Researcher: What is the target, and where does the binder sit on it?

Modeller: It is the molecular chaperone DnaJ from Bacteroidaceae, possibly just one domain. The site is a helix with neighbouring loops and strands, mixing hydrophobic and acidic side chains. All structures and outcomes here come from a prediction model's assessment of the interface, not from measurement.

Researcher: The target sequence is MIREVKMYEAVCDRCGKSSRTKYKTRDFVDICVEVDENWVKIDNLNYCPDCYEYDKETNEYKPKKKLRNDSTGID

The starting design, an 88-residue minibinder, is SSAELRKKAERFAKKLAKVGIRRAKGKDPEAARELREILKEVEKIRMSLRTLLEVIKEVMEIMKDFIDDDEKDRLEKHYNKLVNMVNN

Backbone model:
Amino acid sequence: MIREVKMYEAVCDRCGKSSRTKYKTRDFVDICVEVDENWVKIDNLNYCPDCYEYDKETNEYKPKKKLRNDSTGID
Amino acid sequence: SSAELRKKAERFAKKLAKVGIRRAKGKDPEAARELREILKEVEKIRMSLRTLLEVIKEVMEIMKDFIDDDEKDRLEKHYNKLVNMVNN
């Protein structure tokens, strides 16, 4: 027997990236993506590993600021 | 680093307690109240990594009747991953 199942994914609230991990329950998906892909949840928003940083001074995760434009990244 | 690992465990404990509270609401008010007290303690007290692992096990035990076998297995795998990180 083959059944269709509803799955949930996380979407990064900074860059819009979808998680690779999908899960059957809404309230577990952010646990799953943290375990499998090192995503974090900050102020009820989801961030992929490219979009957050760990602040050693405050001992907290925080979203990265807006990335510089490639055209402005010259020395 | 051990500070970052402690923070990962703290975040997991809080997230898990919040899921447990939502699942226990309307089913088991006493379990929900117990989980709310645990969440307050984790938010109020800076716990050691060992204490946080014990808290995670306690939360998993309280919420076991409100989650299915697959969800239980995923939580156990995550817990074991954290334990392995402590041992390495």

How do they meet?

Modeller: Binder helix 1 runs from the target's Y54 and Y61 past I31 to D27. Binder helix 4 lies along target Y23, F28, C32 and V35. Each trial is compared with the baseline, the best design so far.

Researcher: The first trial is R74K, in binder helix 4. What happens?

Modeller: It is predicted to be neutral, so the baseline stays. Lysine keeps arginine's contacts with target Y23 and C32 but loses the salt bridge to D36, which suggests that this bridge contributes little.

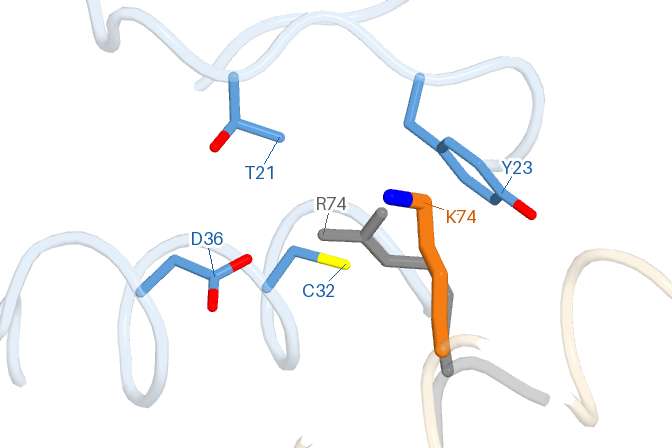
Binder edit R74K near target Y23, C32 and D36, with the old side chain gray, the new one orange and target residues blue. Each close-up shows one of several predicted models, with close polar atoms joined by dashes; some don't hold up in repeat predictions, and the text doesn't count them.

Researcher: What about E71K, in the same helix?

Modeller: Predicted affinity decreases sharply, and the edit is dropped. The glutamate rests against target Y23 and F28 and hydrogen-bonds to T25. Lysine might seem a better neighbour for the target's acidic D27, yet the model cannot place this variant reliably. Losing a hydrogen-bond acceptor for T25 may be part of the reason.

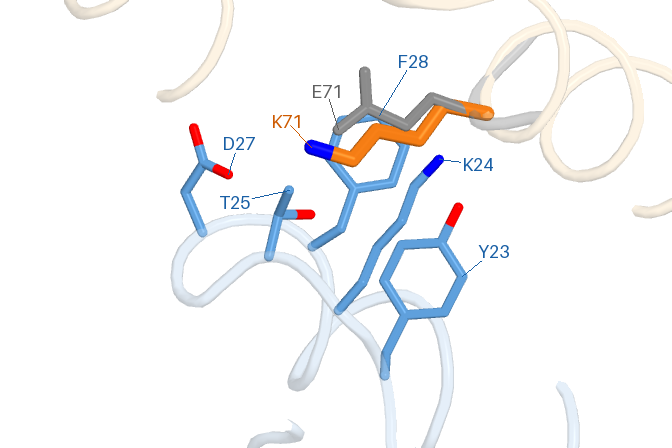
E71K laid onto the earlier design's pose, with target Y23, T25, D27 and F28.

Researcher: And R6K, in helix 1?

Modeller: Predicted affinity is essentially unchanged, and R6 stays. Neither side chain makes lasting contact with the target, and the swap preserves the charge.

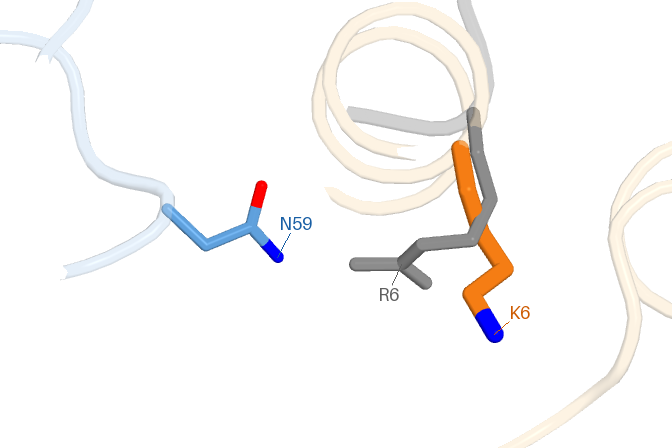
R6K, with target N59.

Researcher: How do E71N and H78M fare together, both in helix 4?

Modeller: They are predicted to improve binding, and both enter the baseline. Asparagine removes a negative charge beside target D27 and still touches F28, though the Y23 and T25 contacts go. Methionine keeps histidine's contact with target V35 and also reaches E34. Elsewhere, binder K77 gains a salt bridge to target D36, while binder D68 loses one to target K24. Less repulsion and a flexible hydrophobic side chain beside V35 could both help, but neither edit can be credited alone.

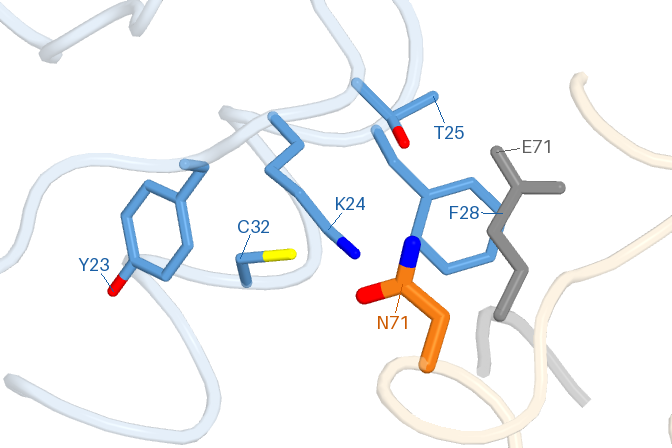
E71N, with target Y23, T25, F28 and C32.

Researcher: Back in helix 1, what do E4D and K7N do?

Modeller: The pair is predicted to be strongly deleterious and is discarded. In the baseline, binder E4 touches target Y54 and hydrogen-bonds to Y61, while binder K7 lies along Y54, N59 and Y61 and forms a salt bridge with E60. The variant has no dependable pose. Both replacements are shorter and asparagine is uncharged, so lost reach or lost charge could be responsible.

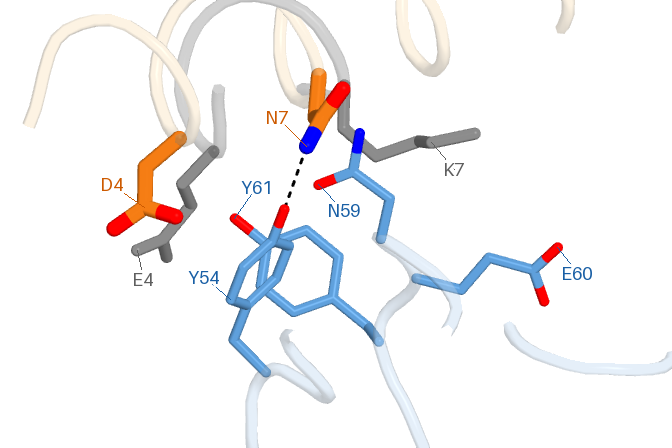
E4D and K7N, with target Y54, N59, E60 and Y61.

Researcher: Next comes N71L with R74E.

Modeller: That design is less likely to bind, by the model, so the baseline holds. Leucine touches target T25 and D27 as well as F28. Glutamate gives up arginine's contacts with target C32, V35 and D36 and hydrogen-bonds to the K24–T25 stretch instead. The binder shifts, and its E4 and K7 lose their polar links to target Y61 and E60. Local gains may be coming at the expense of the interface's other end.

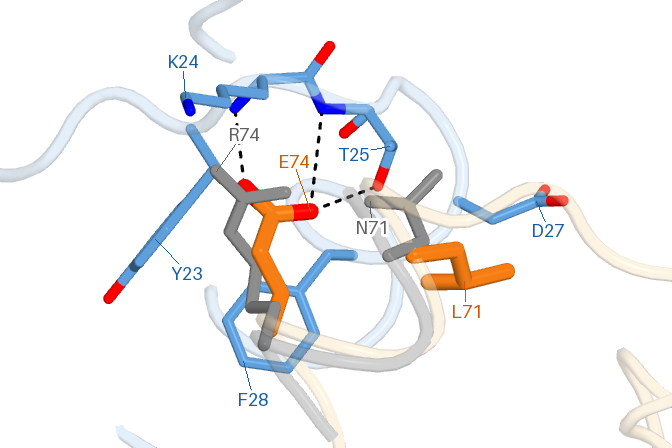
N71L and R74E near target Y23, K24, T25, D27 and F28, with the old binder laid onto the new pose.

Researcher: What about two aromatics in helix 1, E4Y and K8F?

Modeller: Predicted affinity is lower, and neither is kept. Binder K8 only grazes target E34, N38 and Y61, whereas phenylalanine settles against I31 and E34. Tyrosine trades glutamate's hydrogen bond to target Y61 for bonds to E34 and the K41 backbone. The pose moves, parting binder R11 from that backbone and binder F12 from target V35. The rings seem to displace useful contacts, though their effects cannot be separated.

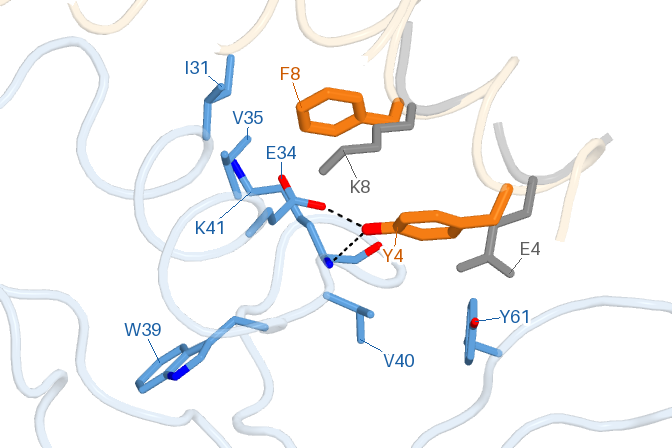
E4Y and K8F near target I31, E34, V40, K41 and Y61, with the old binder laid onto the new pose.

Researcher: And E4Y paired with N71E?

Modeller: This combination is predicted to be neutral and is not adopted. Tyrosine now hydrogen-bonds to target N38. The restored glutamate regains target Y23 and T25, along with its unfavourable proximity to D27. Binder K8 picks up hydrogen bonds, while binder K7 and R11 lose polar contacts, so gains and losses may cancel. It also hints that phenylalanine was the trouble in the previous trial, without proving it.

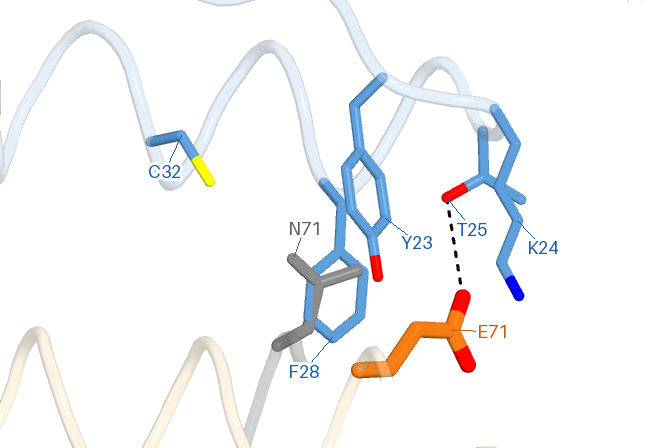
N71E, with target Y23, K24, T25 and F28.

Researcher: What does R74Q do on its own?

Modeller: Predicted affinity increases, and Q74 joins the baseline. Glutamine keeps only the contact with target C32, giving up Y23, V35 and the D36 salt bridge. Meanwhile binder K8 hydrogen-bonds to target N38 and binder R11 pairs with target E34, although binder E4 lets go of Y54 and Y61. Since lysine brought no predicted gain here earlier, a shorter, uncharged side chain may let the helices seat better.

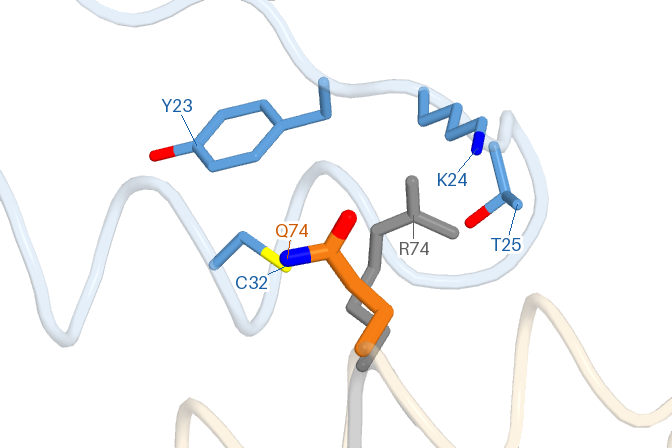
R74Q near target Y23, T25 and C32, with the old binder laid onto the new pose.

Researcher: Then N71D with Q74H?

Modeller: They are predicted to impair binding severely, so both are rejected. In this baseline, binder N71 hydrogen-bonds to target T25 and D27. Aspartate keeps the T25 bond but loses the one to D27, plausibly because it lacks the amide's donor group and carries a negative charge. Histidine touches target Y23 instead of C32. Either change could be costly, and a new salt bridge from binder R22 to target D27 does not compensate.

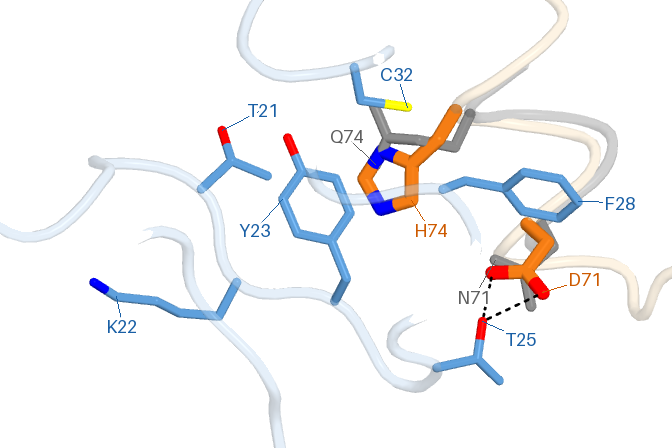
N71D and Q74H near target Y23, T25, F28 and C32, with the old binder laid onto the new pose.

Researcher: What happens with K8A?

Modeller: The design is far less likely to bind, by the model, and K8 stays. Lysine lies against target E34 and hydrogen-bonds to N38, while alanine reaches neither. Binder F12 also loses target V35, and binder I67 loses F28, so the lysine may help hold the wider interface in register.

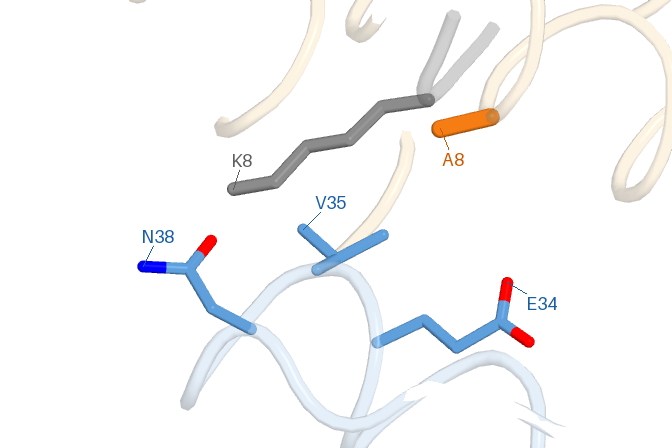
K8A, with target E34, V35 and N38.

Researcher: And F12E, a helical turn further along?

Modeller: Predicted affinity falls steeply, so the baseline stands. The phenylalanine covers target I31 and V35, and with glutamate the model finds no convincing arrangement. A charged group probably suits that hydrophobic patch poorly, especially with the target's E34 nearby.

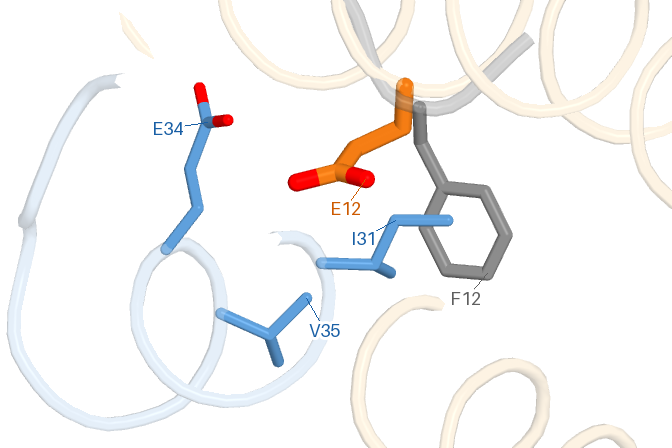
F12E laid onto the earlier design's pose, with target I31, E34 and V35.

Researcher: How about two arginines, E4R and K15R?

Modeller: Together they are predicted to be beneficial, and both are carried forward. Binder E4 no longer has a persistent partner, whereas arginine touches target N38 and hydrogen-bonds to Y52. At binder position 15, arginine keeps lysine's contact with target I31 and adds a salt bridge to D30, despite approaching the positive K41. Long cationic side chains seem to suit this largely acidic surface, but each edit's share is unknown.

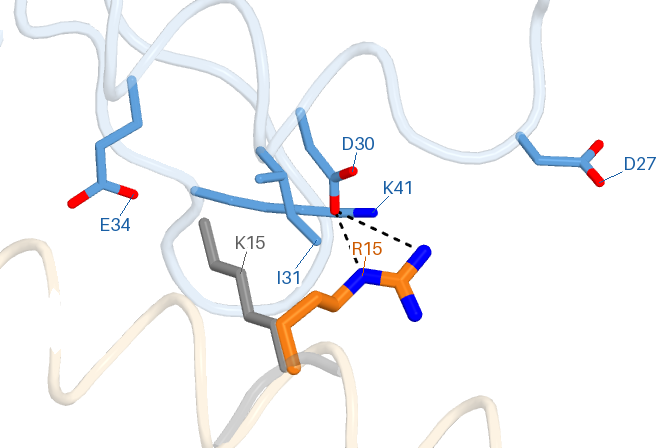
K15R, with target D30, I31, E34 and K41.

Researcher: What about I45K and I67L, both in binder loops?

Modeller: Predicted affinity is much lower, and the pair is set aside. Position 45 stays clear of the target, and leucine touches target F28 just as isoleucine does. Further off, binder K8 and R11 lose hydrogen bonds to the target backbone. The edited residues' own contacts do not explain the drop, though an effect on the binder's fold is possible.

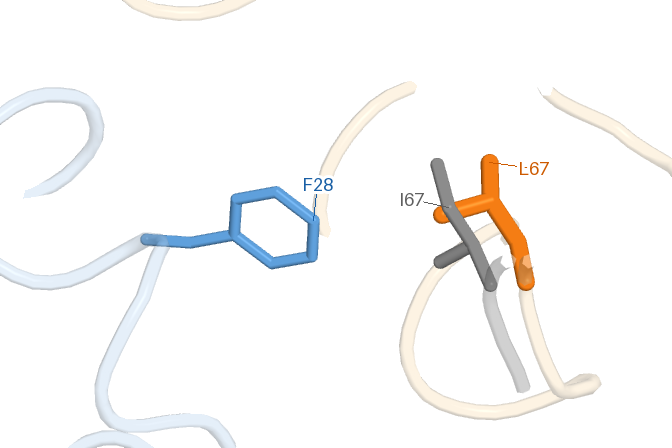
I67L beside target F28, with the old binder laid onto the new pose.

Researcher: And E34R, in the binder's helix 2?

Modeller: The charge reversal is predicted to be neutral, leaving the baseline as it is. Neither residue engages the target, so the charge there seems to matter little.

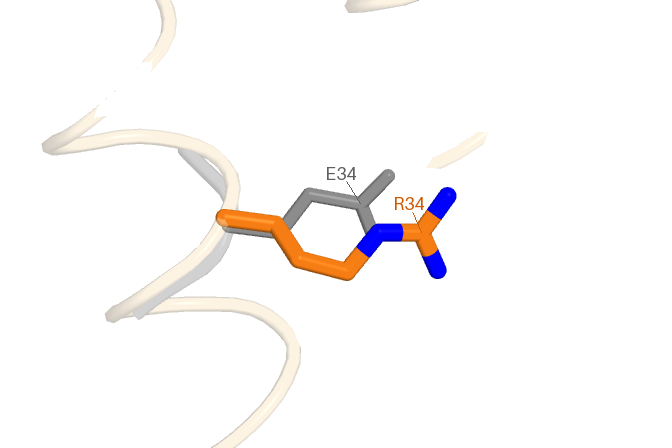
Binder edit E34R, with no target residue near enough to draw.

Researcher: What does K8Y do?

Modeller: It is predicted to impair binding greatly and is not kept. Lysine touches target E34 and hydrogen-bonds to N38 and the V35 backbone. Tyrosine lies against target Y61 instead, the binder shifts, and its R4 loses target N38 and Y52. Taken with the alanine and phenylalanine variants, this suggests the position needs lysine's flexible reach and charged tip.

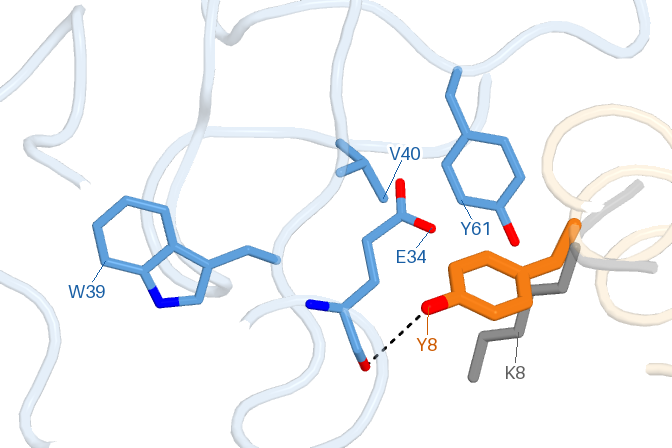
K8Y near target E34, V40 and Y61, with the old binder laid onto the new pose.

Researcher: Which design is best overall?

Modeller: The one carrying E4R, K15R, E71N, R74Q and H78M. Its predicted affinity is far higher than the starting design's, and the model is confident in its interface.

Its sequence is SSARLRKKAERFAKRLAKVGIRRAKGKDPEAARELREILKEVEKIRMSLRTLLEVIKEVMEIMKDFIDDDNKDQLEKMYNKLVNMVNN

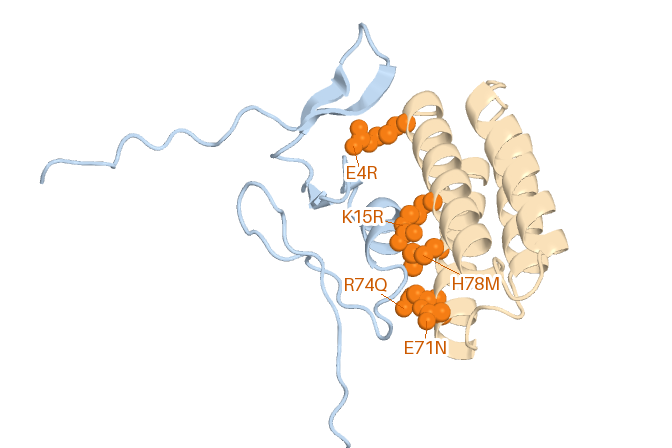
The final complex, with the target pale blue, the binder pale orange and side chains that differ from the start as orange spheres.

Researcher: So what does this target want from a binder?

Modeller: The predictions favor a hydrophobic centre with long, positive side chains alongside. Binder F12 covers target I31 and V35. Binder M78, L82 and M85 also meet V35, while binder L16, V19, I67 and L75 surround target F28, though most of these are not varied here.

Along helix 1, binder R4 reaches target Y52, K7 pairs with target E60, K8 bonds to target N38 and the V35 backbone, R11 pairs with target E34, and R15 with target D30. In helix 4, the predictions favor neutral amides: glutamine at 74 against target C32 and, less certainly, asparagine at 71 beside target T25 and D27.

They argue against glutamate at binder position 12, lysine at 71, and alanine or an aromatic ring at 8. Shortening 4 and 7 together, altering 71 and 74 together, or combining I45K with I67L also lowers predicted affinity. A salt bridge is not automatically worth keeping, as position 74 suggests, so judge each edit by its effect on the whole modelled interface.